# Nanobody substitutions against a RelE/ParE family toxin

The target is a type II toxin-antitoxin system RelE/ParE family toxin from Bacteroidota, or possibly one domain of it.

Target sequence: MVEINWTKQAVKDIDNIAEFIAKDSEHYAQIQVQRLLLSVKPLERFPKRGKVVPEKQDPSIREVLVGSYRVIYRIVSKTRIDVPFITANDYLKTALPSKQNNHFFFGWVS

Starting nanobody binder, numbered sequentially along the chain: QVQLQESGGGLVQAGGSLRLSCAASGSLKYSDIAGWYRQAPGKQREFVAISVQEYALYAGSVKGRFTISRDNAKNTVYLQMNSLEPEDTAVYYCNVQASSGSYWGQGTQVTVSA

In silico complex, binder last:
Amino acid sequence: MVEINWTKQAVKDIDNIAEFIAKDSEHYAQIQVQRLLLSVKPLERFPKRGKVVPEKQDPSIREVLVGSYRVIYRIVSKTRIDVPFITANDYLKTALPSKQNNHFFFGWVS
Amino acid sequence: QVQLQESGGGLVQAGGSLRLSCAASGSLKYSDIAGWYRQAPGKQREFVAISVQEYALYAGSVKGRFTISRDNAKNTVYLQMNSLEPEDTAVYYCNVQASSGSYWGQGTQVTVSA
Repeated sequence: MVEINWTKQAVKDIDNIAEFIAKDSEHYAQIQVQRLLLSVKPLERFPKRGKVVPEKQDPSIREVLVGSYRVIYRIVSKTRIDVPFITANDYLKTALPSKQNNHFFFGWVS
Repeated sequence: QVQLQESGGGLVQAGGSLRLSCAASGSLKYSDIAGWYRQAPGKQREFVAISVQEYALYAGSVKGRFTISRDNAKNTVYLQMNSLEPEDTAVYYCNVQASSGSYWGQGTQVTVSA
């Protein structure tokens, strides 16, 4: 079983996402936080379930898509996964422009 | 399988404090997600708190008054409730999201009198 570690940066990203959504609805902010936290639980049993990040040629760096967000994770060892950050899911154009969703794994923008 | 048993509820005066406990029958892992929810009569069950590792999120109505914590040696999740108000009156439910699934306790009654 693989242990998942939420880094300090990923925690900050969750907080920023929660604050952004809470401007419209505290209820939906808590739902989105729960979705983000739950999205990585399957990785404990299936660490390669997420897709390799398309902008990097490293099979250890993968993503899980959660609505408007990409949860980026790295398979550090046979027993550890790190979640270094969460960024915008540009594959799904959102109706809400936000400067608070400015964390990118790379400088990739299409 | 994980079985959850809440305790620590009861009757308390407004301004008082209670500490709820949720004992798990199996080991709680550091990466397991713990949460507290509550349901007042005639209302939908509502979110109170959730935590994983060092992260915690609280409902706006309880932020600053309630603290979720855990003691992994005792396989127990806690909710420290301070500055209680009559609107905090509800049945409180513990939830644990583990690799094997989502588990709920049976609930503990908290009643806050004016």

All structures and effects described here come from computation, and none has been measured by experiment.

## 1. Val52 to Ile and Tyr55 to Asn

Changing Val52 to Ile and Tyr55 to Asn, both in CDR2, is predicted to make the binder bind the target better. Originally, Val52 rests against target Leu37, and Tyr55 spans target Val11, Ile14, Asp15, Val33 and Leu37. The longer Ile52 reaches target Trp6 and Val11, while the smaller Asn55 lies against target Lys8 and Val11.

The whole binder shifts. Its Leu57 now covers target Val11, Ile14 and Asp15, and its Phe47 gains a backbone hydrogen bond to target Gln30 and contact with Val33. Binder Ser31 and Asp32 give up their polar bonds to target Lys41 and Glu44. Better nonpolar packing may outweigh that loss, although neither substitution can be credited alone. This design becomes the parent sequence.

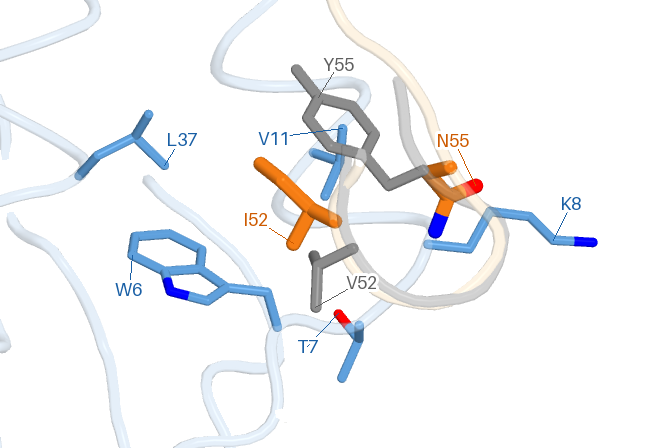
Val52 to Ile and Tyr55 to Asn near target Trp6, Lys8, Val11 and Leu37, with the old binder laid onto the new pose, old side chains gray, new ones orange and target residues blue. Dashes in these pictures mark polar contacts in a single prediction; the text goes by what most predictions agree on, which may be fewer bonds.

## 2. Gln53 to Leu and Leu57 to His

The variant with Gln53 to Leu and Leu57 to His, both in CDR2, loses much of its predicted affinity. No reliable binding arrangement emerges. In the parent, Gln53 hydrogen bonds to the backbone of target Trp6, which a leucine side chain cannot do. Histidine also brings a polar ring to the site where Leu57 covers target Val11 and Ile14. Either change could be responsible, and the parent is kept.

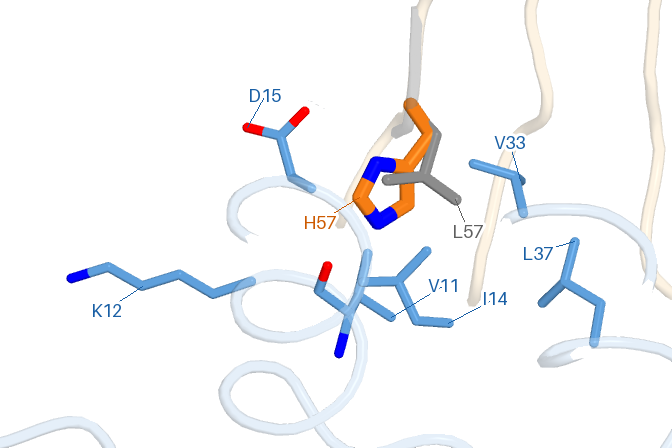
Leu57 to His near target Val11, Ile14 and Asp15, with the variant laid onto the parent's pose.

## 3. Ser31 to Asp and Ile33 to Thr

The binder is altered in CDR1 by Ser31 to Asp and Ile33 to Thr, and its modelled grip on the target loosens. Asp31 lies against target Glu3, as the serine does, but brings a negative charge close to target Glu44, where repulsion is plausible. Position 33 trades a marginal contact with target Trp6 for an equally faint one with Leu37. Binder Asn55 also leaves target Lys8. Neither substitution is retained.

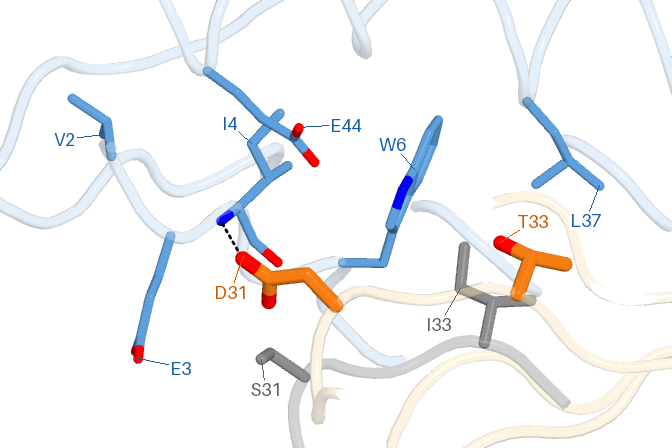
Ser31 to Asp and Ile33 to Thr near target Glu3, Trp6, Leu37 and Glu44.

## 4. Leu57 to Val and Ser99 to Gly

With Leu57 to Val and Ser99 to Gly in place, the binder is predicted to underperform the parent sequence. Valine is still hydrophobic but is a carbon shorter, and it only grazes target Val11, Ile14 and Asp15. Position 99, in CDR3, makes little contact as either serine or glycine. The salt bridge from binder framework residue Lys63 to target Glu19 is also lost. The results suggest that reach matters at position 57, and the parent stands.

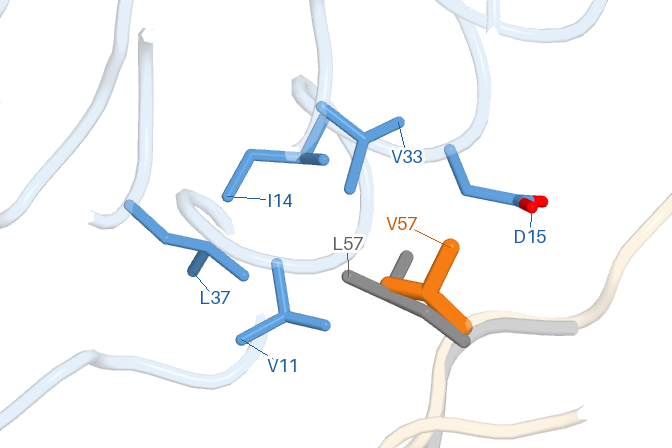
Leu57 to Val near target Val11, Ile14 and Asp15.

## 5. Ser31 to Thr and Leu57 to Gln

After Ser31 to Thr and Leu57 to Gln, computed binding to the target is sharply reduced. The complex cannot be modelled with confidence. Threonine adds a methyl group where Ser31 meets target Glu3, and glutamine replaces the nonpolar tip of Leu57 with an amide. The latter seems the greater chemical mismatch, given target Val11 and Ile14 nearby, but the effects are not separated. The parent is unchanged.

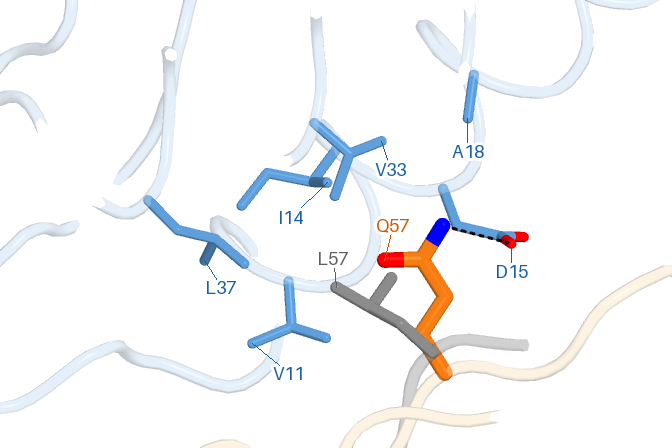
Leu57 to Gln near target Val11, Ile14, Asp15 and Leu37.

## 6. Ser31 to Thr and Ile52 to Ala

Changing Ser31 to Thr and Ile52 to Ala is expected to make the binder bind far worse. The model finds no dependable placement for it. Alanine removes most of the side chain that fits against target Trp6 and Val11, probably leaving a gap in the hydrophobic contact. Thr31, at the position beside target Glu3, is shared with design 5 and may contribute in both. Both substitutions are dropped.

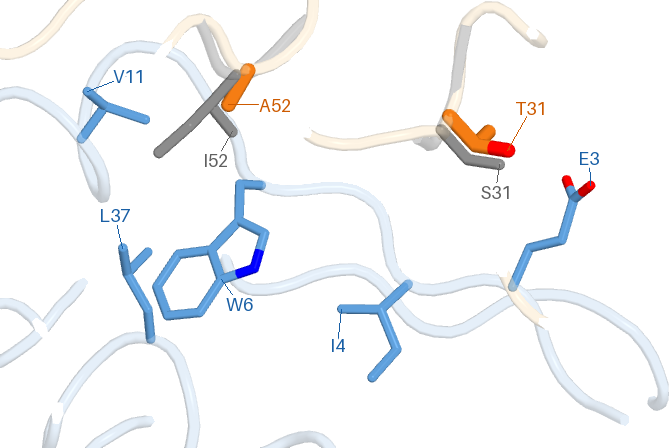
Ser31 to Thr and Ile52 to Ala near target Glu3, Trp6 and Val11, with the variant laid onto the parent's pose.

## 7. Leu57 to Trp and Ser99 to Lys

The variant with Leu57 to Trp and Ser99 to Lys suffers a large loss of predicted affinity. Its position on the target is uncertain. Tryptophan may be too bulky for the space that Leu57 occupies against target Val11, Ile14 and Asp15. Lysine adds length and positive charge where Ser99 only brushes target Met1 and Glu44, so it could also interfere. The parent is retained.

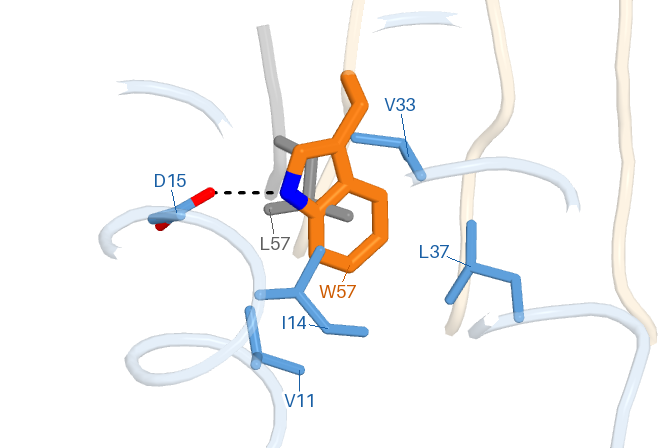
Leu57 to Trp near target Val11, Ile14, Val33 and Leu37.

## 8. Ile33 to Ser and Leu57 to Ala

The binder is altered by Ile33 to Ser and Leu57 to Ala, and its predicted grip becomes much looser. Ala57 still meets target Asp15 but no longer reaches Val11 or Ile14. Ser33 lies against target Leu37, replacing the isoleucine's faint contact with Trp6.

In the binder framework, Tyr37 and Gln44 gain contacts with target Gln30 and His27, respectively. However, Phe47 loses its backbone hydrogen bond, and Glu46 approaches the like-charged target Glu26. The new contacts apparently do not make up for these changes and the lost hydrophobic cover, and the design is set aside.

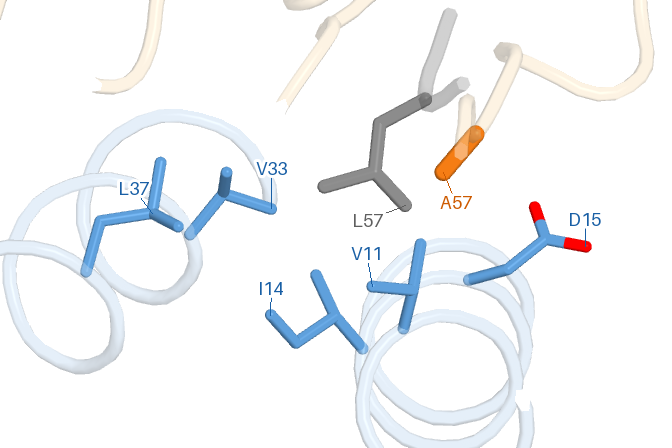
Leu57 to Ala near target Val11, Ile14 and Asp15.

## 9. Leu57 to His and Gln97 to Phe

With Leu57 to His and Gln97 to Phe in place, the binder falls far below the parent sequence in predicted binding. His57 hydrogen bonds to target Asp15 and Gln30 and contacts Val33, but leaves Val11 and Ile14. In CDR3, Gln97 only skims target Leu38, and Phe97 does little more at target Gln34 and Lys41.

Binder Ile33 gains contact with target Leu37, but binder Phe47 loses its bond to target Gln30 and its packing against Val33. Binder Lys63 also loses its salt bridge to target Asp15. New hydrogen bonds thus seem a poor exchange for the packing and framework contacts they accompany, and the parent stays.

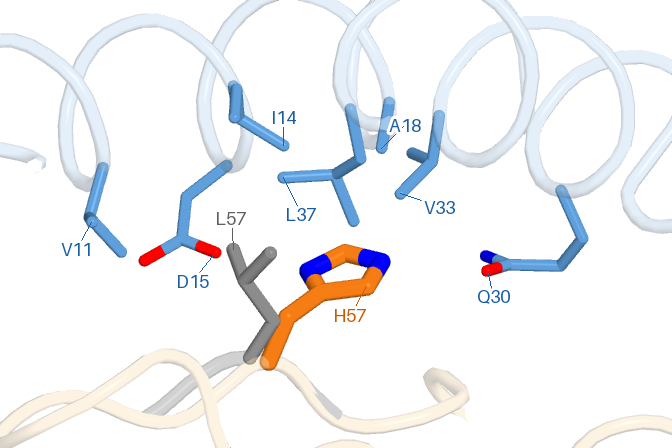
Leu57 to His near target Val11, Ile14, Asp15, Gln30 and Val33.

## 10. Gln53 to Asn and Ala98 to Thr

After Gln53 to Asn and Ala98 to Thr, computed binding to the target is about the same. Asparagine keeps the amide group, maintains the hydrogen bond to the target Trp6 backbone, adds bonding to the Ile4 backbone and rests against Asn5. Binder Asn55 also bonds to the target Trp6 backbone. In CDR3, Thr98 loses the backbone hydrogen bond that Ala98 makes to target Lys41. Gains and losses may cancel, and the parent is not replaced.

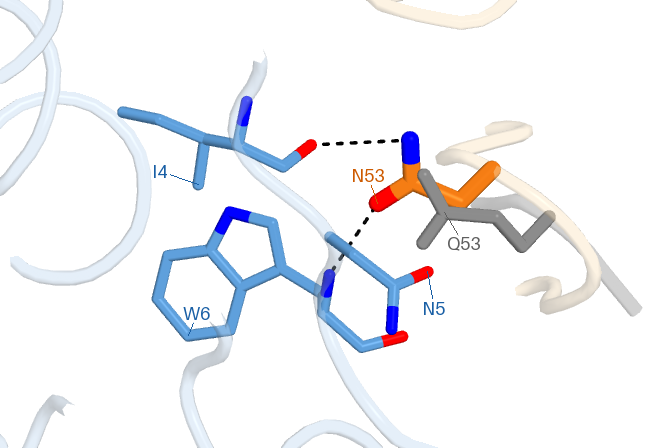
Gln53 to Asn beside target Ile4, Asn5 and Trp6.

## 11. Ser31 to Arg and Gln53 to Tyr

Changing Ser31 to Arg and Gln53 to Tyr is predicted to make the binder bind far worse. No trustworthy model of the complex results. Arginine might be expected to suit target Glu3 and Glu44, but it is much larger than serine. Tyrosine removes the amide that bonds to the target Trp6 backbone, which could mask any benefit from the charge. Neither substitution is carried forward.

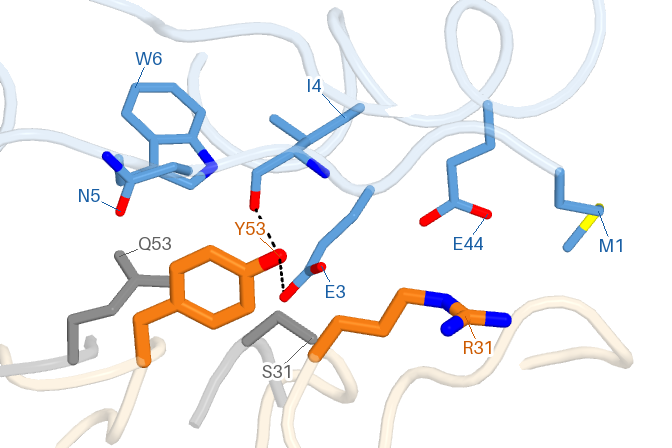
Ser31 to Arg and Gln53 to Tyr near target Glu3, Asn5, Trp6 and Glu44.

## 12. Tyr30 to Asn and Gln53 to Tyr

The variant with Tyr30 to Asn and Gln53 to Tyr loses a great deal of predicted affinity. Position 30, in CDR1, has no persistent target contact in either form. Tyr53 leans against target Asn5 and does not keep the bond to the Trp6 backbone. Binder Asn55 picks up a bond to that backbone, but binder Ile52 loses target Val11. The changes at the interface point to Tyr53, although Asn30 could affect the shape of its loop. The parent is kept.

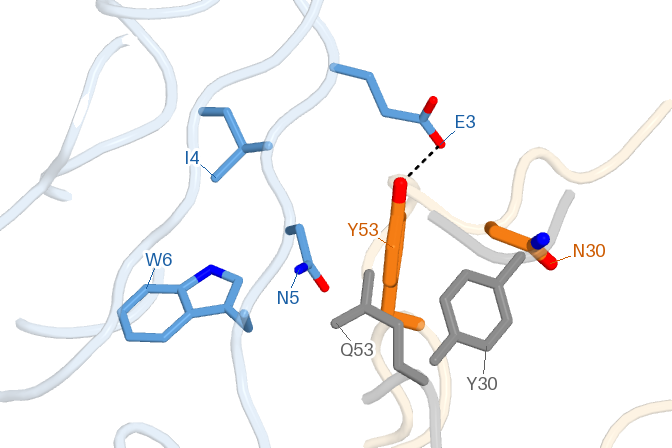
Tyr30 to Asn and Gln53 to Tyr with target Glu3, Ile4, Asn5 and Trp6.

## 13. Ile50 to Thr and Ser99 to Ala

The binder is altered by Ile50 to Thr and Ser99 to Ala, and its modelled grip loosens greatly. Ile50, in CDR2, sits against target Leu37, whereas the smaller, more polar threonine makes no lasting contact. Binder Phe47 also loses target Val33. Position 99 remains peripheral, with alanine just reaching target Lys41. Lost hydrophobic packing along this target helix is the likelier cause, and the design is not adopted.

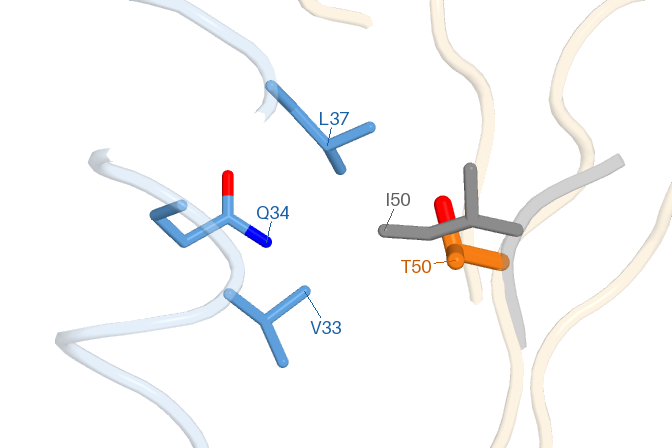
Ile50 to Thr near target Val33, Gln34 and Leu37.

## 14. Gln53 to Glu and Gln97 to Leu

With Gln53 to Glu and Gln97 to Leu in place, the binder is expected to bind less well than the parent sequence. Glutamate has nearly the shape of glutamine, but its charged side chain cannot donate a hydrogen bond. It contacts target Asn5 and loses the bond to the Trp6 backbone. Leu97 packs against target Leu38 and Lys41, where the glutamine makes only slight contact with Leu38, but this apparently does not compensate. The parent stands.

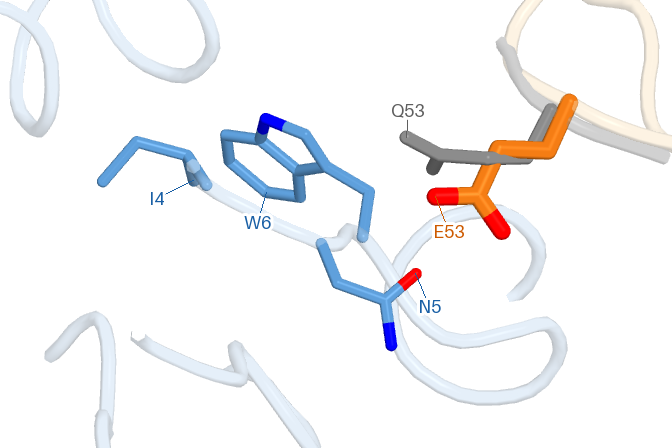
Gln53 to Glu beside target Ile4, Asn5 and Trp6.

## 15. Gln53 to Tyr and Asn55 to Asp

After Gln53 to Tyr and Asn55 to Asp, predicted binding to the target is greatly reduced. The binder has no well-defined position. Aspartate could in principle pair with target Lys8, but it also places a charge where Asn55 meets target Val11. Tyr53 again removes the amide facing the target Trp6 backbone, and its poor showing in designs 11 and 12 leaves the effect of Asp55 unresolved. Both substitutions are discarded.

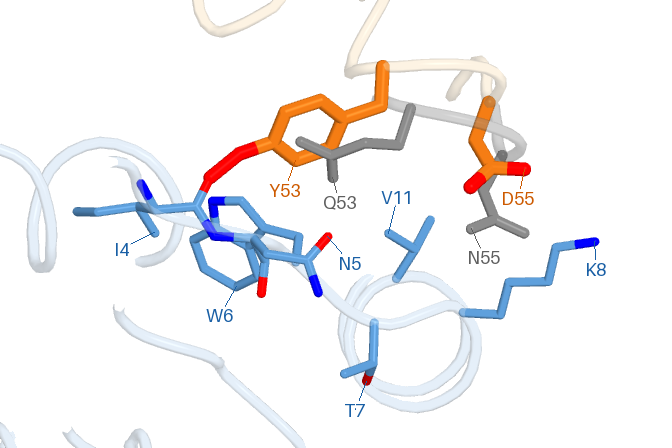
Gln53 to Tyr and Asn55 to Asp near target Asn5, Trp6, Lys8 and Val11.

## 16. Lys29 to Ser and Ala56 to Pro

Changing Lys29 to Ser and Ala56 to Pro is predicted to make the binder bind the target better. Position 29, in CDR1, makes no sustained contact before or after, and position 56, in CDR2, only brushes target Val11 in both forms. Binder Leu57 even loses target Val11, although binder Gln53 now bonds to the backbone of target Ile4 as well as Trp6. The substituted residues' own contacts do not explain the gain. Proline may stiffen CDR2 in a suitable shape, but it is not tested alone. This design becomes the parent sequence.

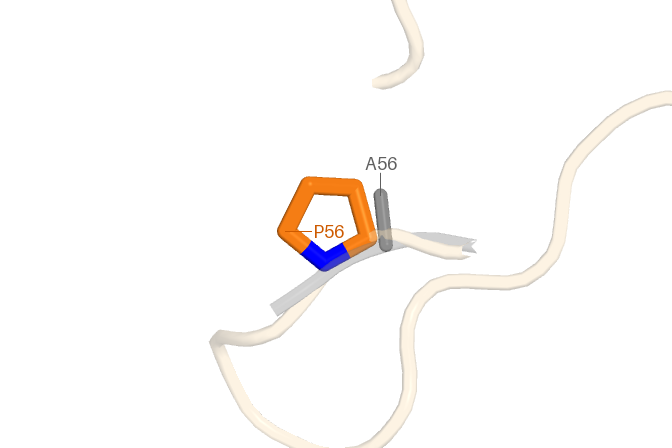
Ala56 to Pro, with no target residue close enough to be drawn.

## 17. Asp32 to Asn and Gln53 to Ser

The variant with Asp32 to Asn and Gln53 to Ser loses much of the new parent's computed affinity. Its binding arrangement cannot be established. Asp32, in CDR1, has no regular target contact in the parent, so any effect there is probably indirect. Serine may be too short to reproduce the bonding of Gln53 to the backbone of both target Ile4 and Trp6. The parent is retained.

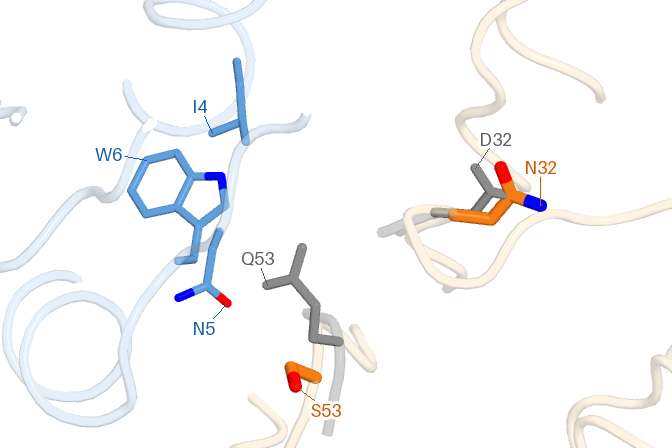
Asp32 to Asn and Gln53 to Ser with target Ile4, Asn5 and Trp6, the variant laid onto the parent's pose.

## 18. Gln53 to Ser and Ala98 to Asp

The binder is altered by Gln53 to Ser and Ala98 to Asp, and its predicted grip loosens. Ser53 bonds to the backbone of target Trp6 but not Ile4. Asp98 forms no salt bridge with target Lys41 and loses the backbone hydrogen bond that Ala98 makes to it. Both losses may contribute, and the milder decline than in design 17 suggests that Ser53 is not the whole explanation there. Neither substitution is kept.

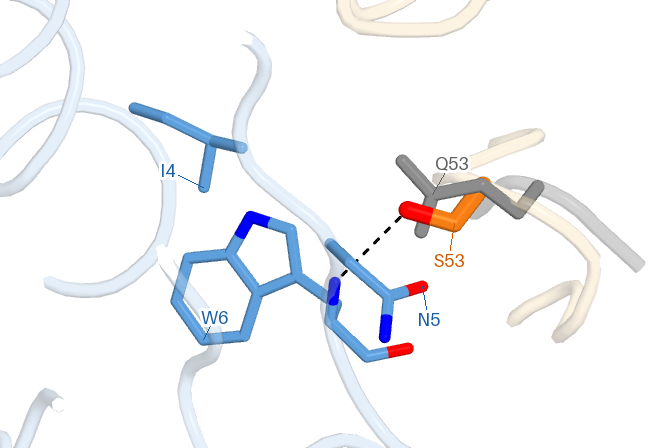
Gln53 to Ser beside target Ile4, Asn5 and Trp6.

## The best design and what the target favors

Design 16 is the best overall, with a confidently modelled interface and better predicted binding than the starting nanobody. It carries Lys29 to Ser, Val52 to Ile, Tyr55 to Asn and Ala56 to Pro.

Final binder sequence: QVQLQESGGGLVQAGGSLRLSCAASGSLSYSDIAGWYRQAPGKQREFVAISIQENPLYAGSVKGRFTISRDNAKNTVYLQMNSLEPEDTAVYYCNVQASSGSYWGQGTQVTVSA

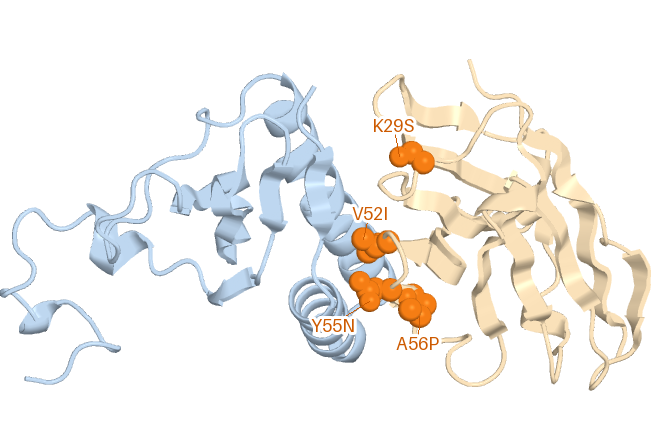
The final complex, with the target pale blue, the binder pale orange and the side chains that differ from the start as orange spheres.

Because substitutions are made in pairs, preferences at single positions are inferences. The predictions favor medium-sized aliphatic side chains in CDR2: Ile50 against target Leu37, Ile52 against target Trp6, Val11 and Leu37, and Leu57 against target Ile14 and Asp15. At binder position 53, they favor an amide that bonds to the exposed backbone of the target strand at Ile4 and Trp6, with glutamine retained and asparagine apparently tolerated. Asn55, lying against target Lys8 and Val11, and Pro56 complete the preferred loop.

Around this core, the modelled interface relies on the binder framework. Tyr37 hydrogen bonds to target Gln34, Glu46 and Phe47 meet target Gln30, Phe47 also covers target Val33, and Lys63 pairs with target Asp15 and Glu19. At the edge, small residues are favored, with binder Ser31 beside target Glu3 and binder Ala98 bonding through the backbone to target Lys41.

The predictions argue against shortening the side chains at binder positions 50, 52 and 57, making 50 or 57 polar, or enlarging 57. They also disfavor removing the amide at binder position 53 and placing a negative charge at position 31, close to target Glu44.